The target is a protein annotated as polyketide cyclase / dehydrase and lipid transport, from Actinomycetes.

Target sequence: MPLVDVLQETFVAAAPGLVADALAEPAVAADLWPELAVTVTQRRGLEGQRYVVRGAWIGTAELWLEPCADGVLVHSYLRLDPAAGPVSARAARREAARRRRTMRWGLWRHKDRIEAGRAPGTAAVGTMVDRTAR

Starting nanobody, numbered sequentially along the chain: QVQLVESGGGLVQAGGSLRLSCAASGFTDGVSTYNWFRRAPGKEREFVAAISRTGAFTFYTDSVQGRFTISRDHAKNTVSLQMNSLRPEDTAVYYCAAKEFFRGLGSYYWGQGTRVTVSA

A model of the two together, with the target as the first chain:
């Protein structure tokens, strides 16, 4: 079991192709996983992409895209172990909590950008209808 | 062994209500979404409703919006579909379906279905 094991849900109210293209941009990975050396290992088109992580922490990440209704449910994964020596369970839990927060904020920013219809240099577009009952 | 078992189907008059239930077991990596689909006689299977693993997001096809409610009981690991204001057009076999994390791309695990008949 990886010491850092983070899974997040984010809904993006936009067409699947638009979401997939936007979330494939390198800047997205940099925002989700700052301080980590992240490289795309598999591009899966409308289903997202997989990454490998190297450095002080090693492991895998993924953006897995699941079309739902009029948008996309985005599942983000981060699975890491320390590259050198063991860390305490408390340190691992703190790192997982930090990564969970960073991933949530990063995905939320990109959700807002995509739902506003902004690509670099384009005007904002209004949001689609709210689809959650919460 | 992954299992999805539906219950609660039956015959009901138009305007009536019915509650479907789906018991889920055997998912080792967790479920990304729980779903209800339906197949009317002579038609293709169509999406009805979905709920995300955490319950934070629910989705409905347009024809059932406002009439059907999907919900999940995490303690019992069940998914329910409350169907109100039923119409003859809702007559179908209803299927519980789920996607499991880390397994199969775009693949669903399916229940056997429960029949709903709405009489005029």
């Amino acid at each position: 079991m990886p010491l850092v094991d983070v899974l997040q849900e984010t809904f993006v109210a936009a067409a699947p192709g638009l979401v997939a293209d936007a979330l494939a941009e390198p800047a997205v990975a940099a925002d989700l996983w700052p301080e980590l050396a992240v490289t795309v290992t598999q591009r899966r088109g409308l289903e997202g992409q997989r990454y490998v992580v190297r450095g002080a922490w090693i492991g895998t990440a993924e953006l897995w895209l699941e079309p739902c209704a009029d948008g996309v449910l985005v599942h983000s994964y981060l699975r890491l172990d320390p590259a050198a020596g063991p860390v305490s369970a408390r340190a691992a839990r703190r790192e997982a909590a930090r990564r969970r927060r960073t991933m949530r904020w990063g995905l939320w920013r990109h959700k807002d950008r995509i739902e506003a219809g902004r690509a670099p240099g384009t005007a904002a577009v209004g949001t689609m209808v709210d689809r959650t009952a919460r | 062994q992954v299992q999805l078992v539906e219950s609660g189907g039956g015959l009901v008059q138009a305007g009536g209500s019915l509650r479907l239930s789906c018991a889920a077991s055997g998912f080792t990596d967790g479920v990304s979404t729980y779903n209800w689909f339906r197949r009317a006689p002579g038609k293709e299977r169509e999406f009805v409703a979905a709920i995300s693993r955490t319950g934070a997001f629910t989705f409905y096809t347009d024809s059932v919006q406002g009439r059907f409610t999907i919900s999940r009981d995490h303690a019992k690991n069940t998914v329910s579909l409350q169907m109100n204001s039923l119409r003859p057009e809702d007559t179908a076999v209803y299927y519980c379906a789920a996607k499991e994390f880390f397994r199969g791309l775009g693949s669903y695990y399916w229940g056997q279905g429960t029949r709903v008949t709405v009489s005029a």

All structures and binding outcomes described here are computational predictions, not measurements.

## Trial 1: T33Y

With T33Y in CDR1, predicted affinity falls sharply relative to the starting design, which serves as the reference until a variant improves on it. Binder T33 lies against target E66 and forms a hydrogen bond with it, whereas the variant cannot be placed reliably on the target. Tyrosine keeps a hydroxyl but carries it beyond a large ring, probably too far out to serve the same partner.

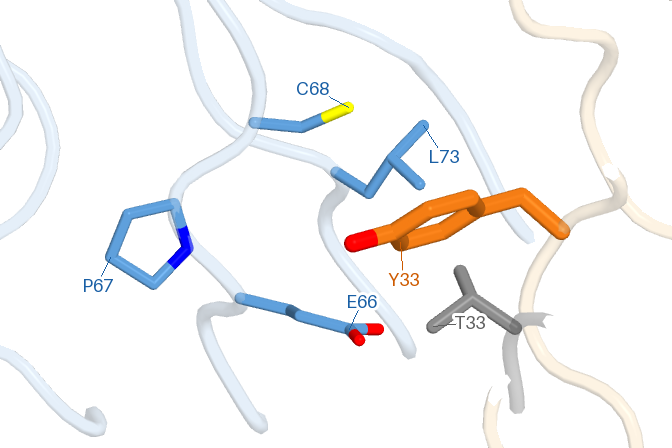
The T33Y site beside target E66, P67, C68 and L73, with the old side chain in gray, the new one in orange and target residues in blue. These views use one predicted model apiece and draw its polar contacts as dashes; a bond that most other predictions lack is treated as absent in the text.

## Trial 2: F102Y

The CDR3 substitution F102Y is predicted to diminish binding greatly. In the reference, binder F102 rests against target Y77 and R79. The added hydroxyl may be hard to accommodate there, but the variant has no dependable pose from which to confirm this.

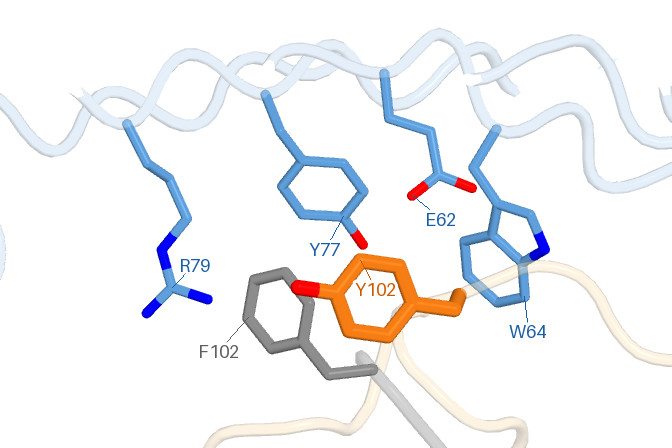
F102Y laid onto the reference pose, near target E62, W64, Y77 and R79.

## Trial 3: T33S/G106R

Computed binding goes down with T33S/G106R. Serine keeps the hydroxyl of binder T33 but lacks the methyl group that may help it fit against target E66, while arginine replaces a flexible CDR3 glycine that only grazes target E47. The variant's placement is uncertain, and the loss cannot be assigned to either substitution.

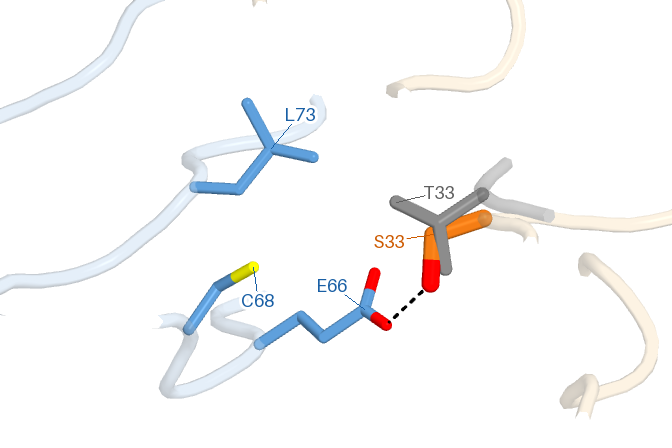
T33S with target E66, C68 and L73.

## Trial 4: S52R/G106R

For S52R/G106R, predicted affinity falls steeply. Binder S52, in CDR2, donates a hydrogen bond to target E9 in the reference, and no reliable complex emerges for the variant. Although arginine complements glutamate in charge, it may be too long for a site that serine fills at close range; G106R could also contribute.

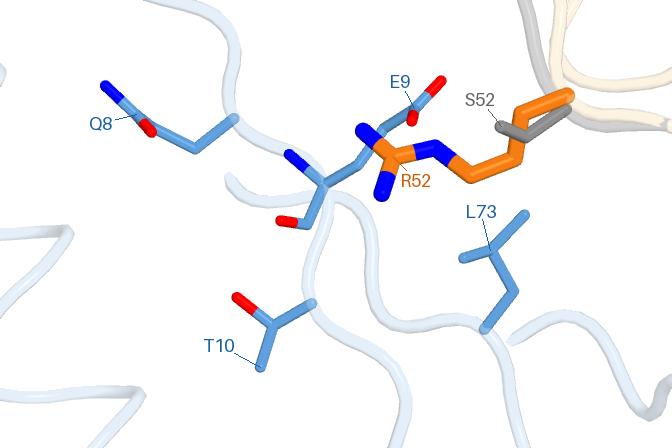
S52R superimposed on the reference pose, with target Q8, E9, T10 and L73.

## Trial 5: S32H

S32H, in CDR1, is predicted to diminish binding. Binder S32 sits against target W64 and H75 while hydrogen bonding to E66. An imidazole ring plausibly crowds these aromatic neighbours, although the variant's pose is too uncertain to show its contacts.

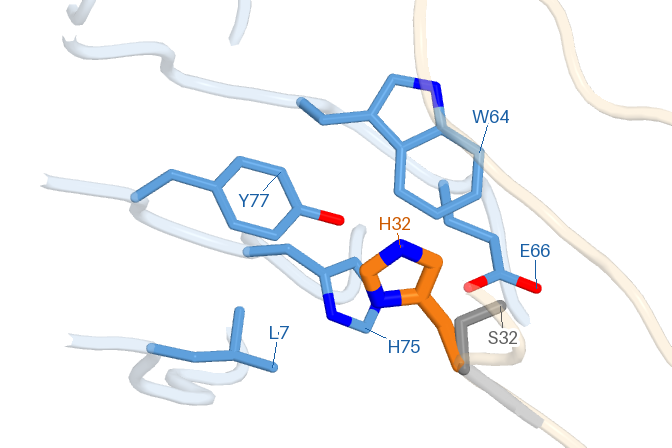
S32H laid onto the reference pose, among target L7, W64, E66, H75 and Y77.

## Trial 6: G104S

Predicted affinity rises with G104S, and this variant becomes the reference. The CDR3 glycine has no persistent contact with the target, and the serine only brushes target E47. The binder also shifts, so that its F101 leaves target Y77 and its F102 leaves target R79. These contacts do not readily explain the gain. One possibility is that serine, being less flexible than glycine, favors a loop conformation better suited to the surface.

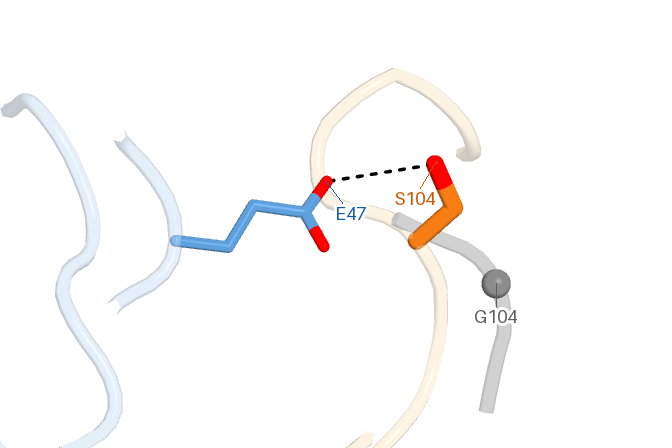
G104S near target E47, with the previous binder laid onto the new pose.

## Trial 7: K99R/G106R

Computed binding goes up with K99R/G106R, and both CDR3 substitutions join G104S in the reference. Binder K99 simply lies against target E66. In a shifted pose, R99 keeps that contact and adds a salt bridge to E66 and a hydrogen bond to the backbone of target P67, as a guanidinium group can address several acceptors at once. Position 106 makes no lasting target contact as either glycine or arginine. The contacts offer a rationale at position 99, but the trial does not separate the two substitutions.

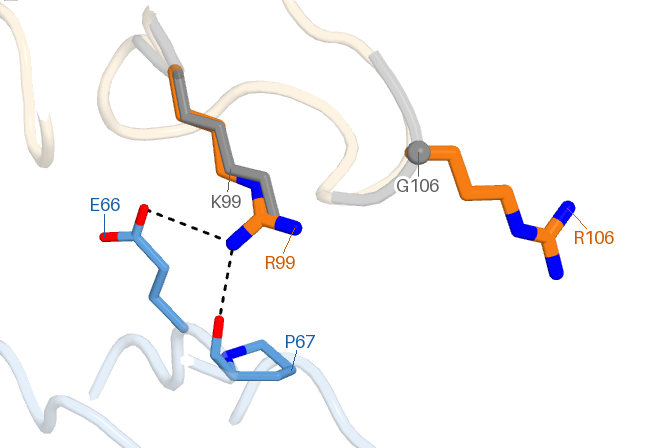
K99R/G106R with target E66 and P67, the previous binder superimposed on the new pose.

## Trial 8: S52N/F101L

The pair S52N/F101L lowers predicted affinity. Binder F101 lies against target L7, W64 and H75, whereas leucine makes only glancing contact with the latter two, suggesting that this patch suits a broad aromatic ring. Binder N52 retains the hydrogen bond to target E9, but its neighbours rearrange: T54 loses its hydrogen bonds to E9, and R53 exchanges a backbone hydrogen bond to it for a salt bridge. Either disturbance could account for the decline.

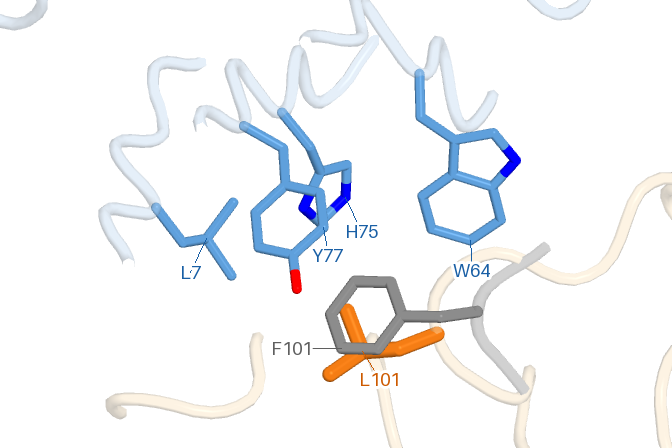
F101L facing target L7, W64, H75 and Y77.

## Trial 9: F101P/L105G

F101P/L105G sends computed binding far down. In the reference, binder L105 contacts target E47, W64, E66 and P67, and its backbone hydrogen bonds to E47; glycine merely skims R44 and W64. In the altered pose, binder P101 touches target W64 and Y77 but lacks the phenylalanine's contacts with L7 and H75. Both substitutions remove hydrophobic surface and change backbone flexibility, which together probably unsettle CDR3.

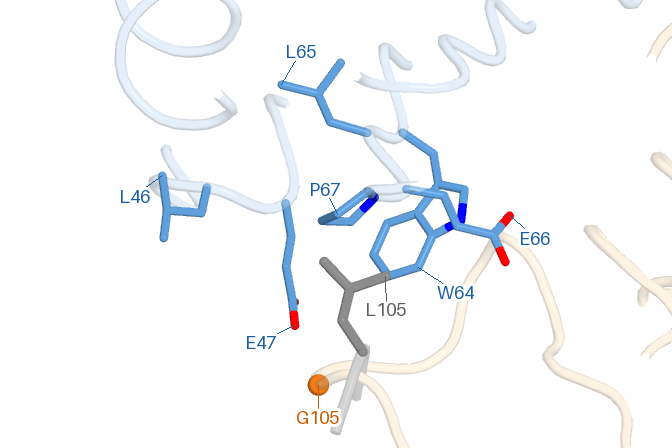
L105G alongside target E47, W64, E66 and P67.

## Trial 10: T58S/F102I

Predicted affinity falls with T58S/F102I. Binder position 58 only grazes the target's C-terminal tail before and after. Binder F102, however, now rests on target E62 and Y77, while isoleucine scarcely reaches R50 and R79. As the pose shifts, binder L105 loses target E47 and P67, and binder R106 gains a salt bridge to target E62 at the price of approaching the like charges of R44 and R50. Loss of the ring is a plausible cause, though it is not tested alone.

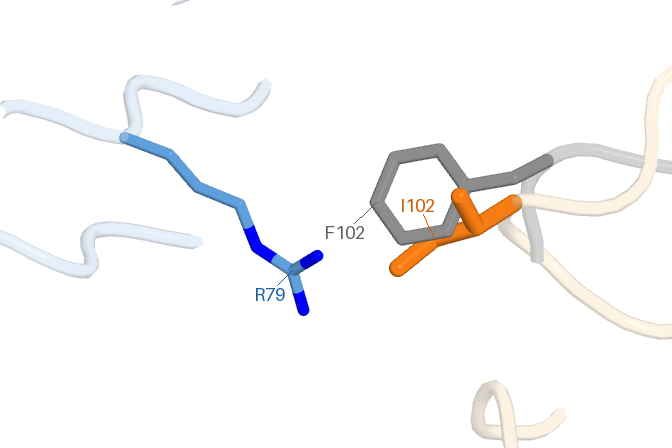
F102I near target R79, with the reference binder laid onto the new pose.

## Trial 11: F57D

F57D, in CDR2, is predicted to diminish binding severely. Binder F57 covers target E9, T10, F11, L73 and A133. Aspartate gives up that packing and puts a negative charge beside E9, where repulsion is likely. The binder moves, and the backbones of its R53 and T54 lose their hydrogen bonds to the same glutamate.

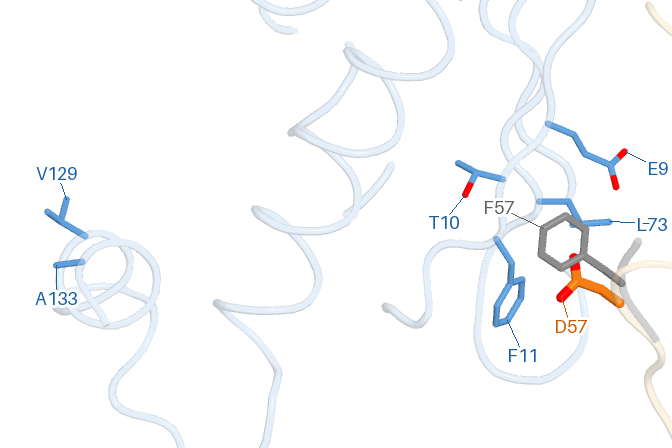
F57D with target E9, T10, F11, L73 and A133.

## Trial 12: S52R/F101Y

Computed binding goes down markedly with S52R/F101Y. The variant has no trustworthy pose, so the fate of the hydrogen bond from binder S52 to target E9, and of binder F101's contacts with target L7, W64 and H75, is unknown. A second large loss involving S52R is consistent with limited room at position 52, but each time another substitution accompanies it.

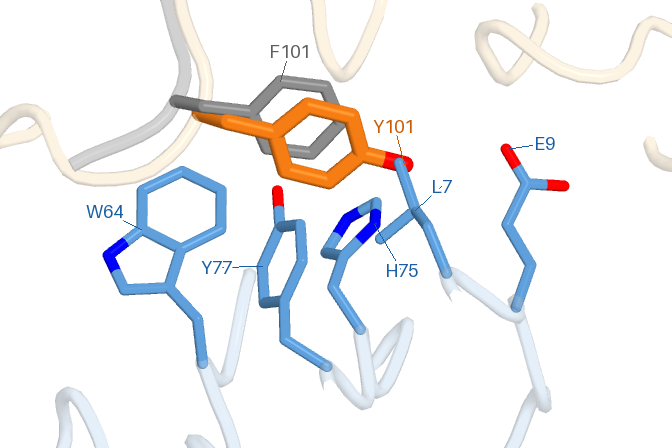
F101Y superimposed on the reference pose, with target L7, E9, W64, H75 and Y77.

## Trial 13: R53T/E100T

A large fall in predicted affinity follows R53T/E100T. Binder T53 preserves the contact with target L7 and the backbone hydrogen bond to E9, and binder position 100 stays at the fringe of target W64. The losses appear elsewhere: binder S32 parts from target W64, binder F59 from target A69, and the backbone of binder T54 no longer bonds to E9. Contacts at the substituted positions do not explain the result, which may reflect an indirect effect on loop shape.

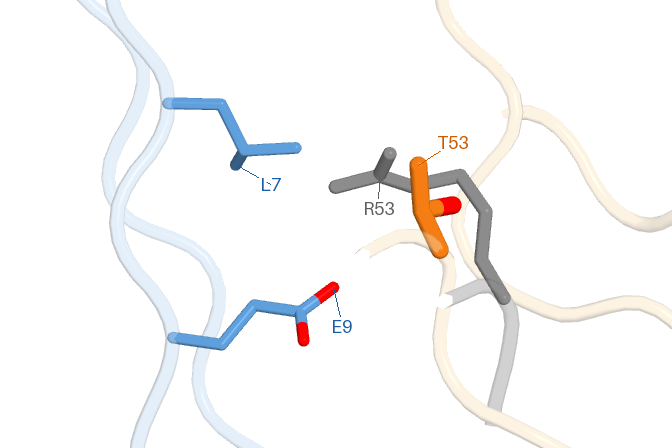
R53T beside target L7 and E9.

## Trial 14: F57M

With F57M, computed binding goes down. Methionine still reaches target E9, T10, F11 and L73, losing only A133. The penalty is smaller than for aspartate, which suggests that hydrophobicity meets part of this site's needs and that a rigid, flat ring fits it better than a flexible chain.

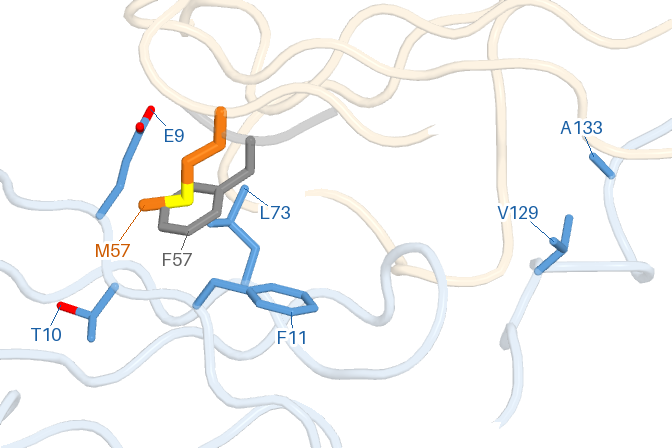
F57M against target E9, T10, F11, L73 and A133.

## Trial 15: L105P/R106G

L105P/R106G is predicted to diminish binding. Proline keeps binder position 105 against target E47 and P67 but no longer reaches W64 or E66. The backbone hydrogen bond to E47 also disappears, consistent with proline's lack of an amide hydrogen. Binder position 106 has no stable target contact in either form, so any effect of restoring glycine is presumably indirect.

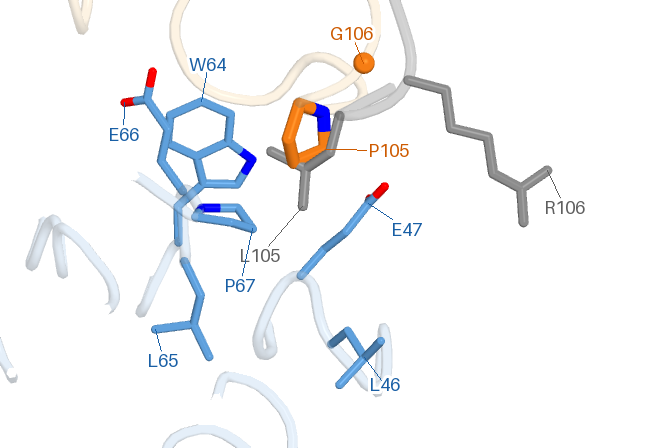
L105P/R106G with target E47, W64, E66 and P67.

## Trial 16: Y34M/L105P

Y34M/L105P is predicted to boost binding, and both substitutions enter the reference. Binder P105 again retains only the contacts with target E47 and P67, and CDR1 position 34 has no sustained target contact as tyrosine or methionine. Elsewhere, the backbone of binder T33 gains a hydrogen bond to target E66, and binder S52 and F59 settle against target L73, although binder R53 loses its backbone bond to target E9.

Because L105P appears in both a loss and a gain, its context evidently matters. M34 may adjust how the loops sit, and retaining R106 may also help, but neither effect is isolated.

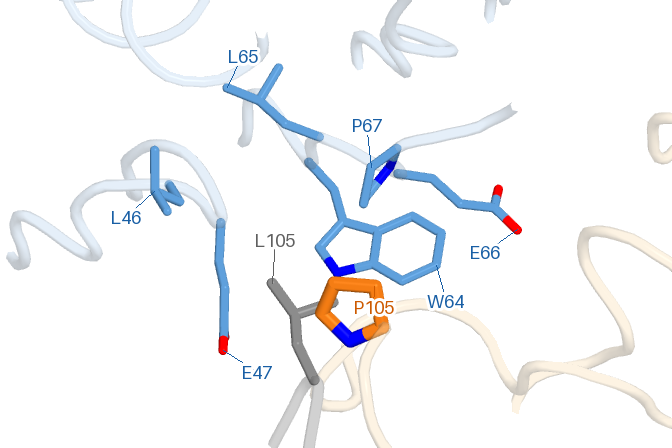
L105P next to target E47, W64, E66 and P67.

## Trial 17: S32Y

Predicted affinity falls sharply with S32Y. Binder S32 touches target W64 and hydrogen bonds to E66, whereas tyrosine finds no consistent partner. The pose shifts and some contacts form, but the backbone bond from binder T33 to target E66 and the bond from binder R99 to target P67 both break. Together with S32H, this suggests that position 32 has little room for a ring.

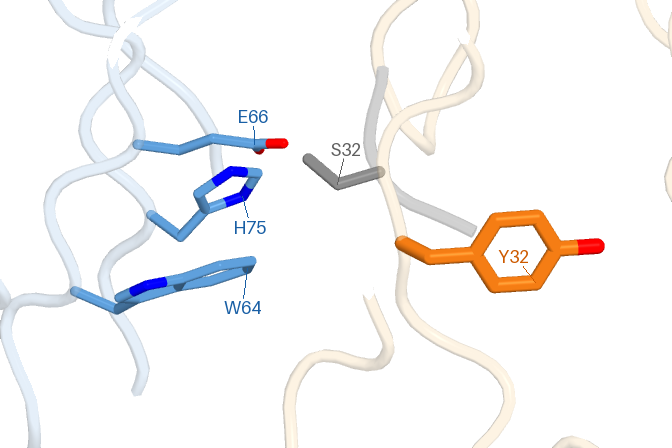
S32Y with target W64, E66 and H75.

## The resulting design

The best design is that of trial 16. It carries Y34M/K99R/G104S/L105P/G106R, has a confidently modelled interface, and is predicted to bind far better than the starting nanobody.

Final sequence: QVQLVESGGGLVQAGGSLRLSCAASGFTDGVSTMNWFRRAPGKEREFVAAISRTGAFTFYTDSVQGRFTISRDHAKNTVSLQMNSLRPEDTAVYYCAAREFFRSPRSYYWGQGTRVTVSA

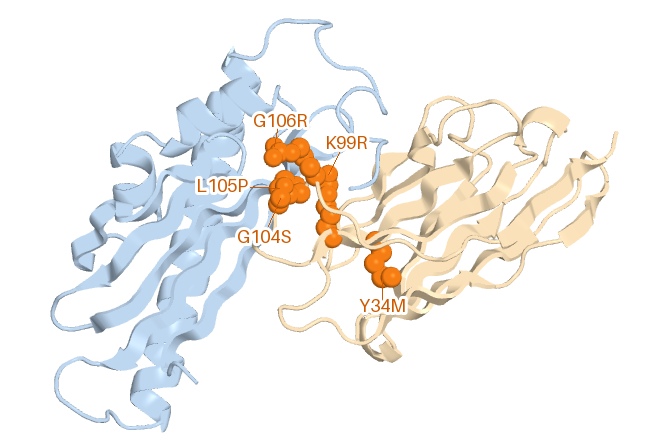
The whole final complex, with the target in pale blue, the binder in pale orange and side chains that differ from the start as orange spheres.

The site consists mostly of target strands, on which glutamates lie among hydrophobic and aromatic residues. At the glutamates, the predictions favor small hydroxyl-bearing binder residues: S32 and T33 for target E66, S52 and T54 for target E9, and S104 for target E47, with which it forms a hydrogen bond in the final model. Binder R99 adds a complementary charge at target E66 and reaches the backbone of P67.

For packing, the predictions favor phenylalanine at binder position 57, over target F11 and L73; at 101, against L7, W64 and H75; and at 102, against E62, W64 and Y77. Binder F59 extends this surface, and the backbones of binder F102 and R103 bond to target R44 and W64, respectively, though positions 59 and 103 are untested. Binder M34, P105 and R106, like R99, are supported only in combination.

The predictions disfavor bulky replacements for the small polar residues at binder positions 32, 33 and probably 52, a negative charge at 57, and the joint replacement of R53 and E100 with threonine. They also favor leaving the interface phenylalanines intact, since even changes as conservative as F57M and F102Y lower computed binding.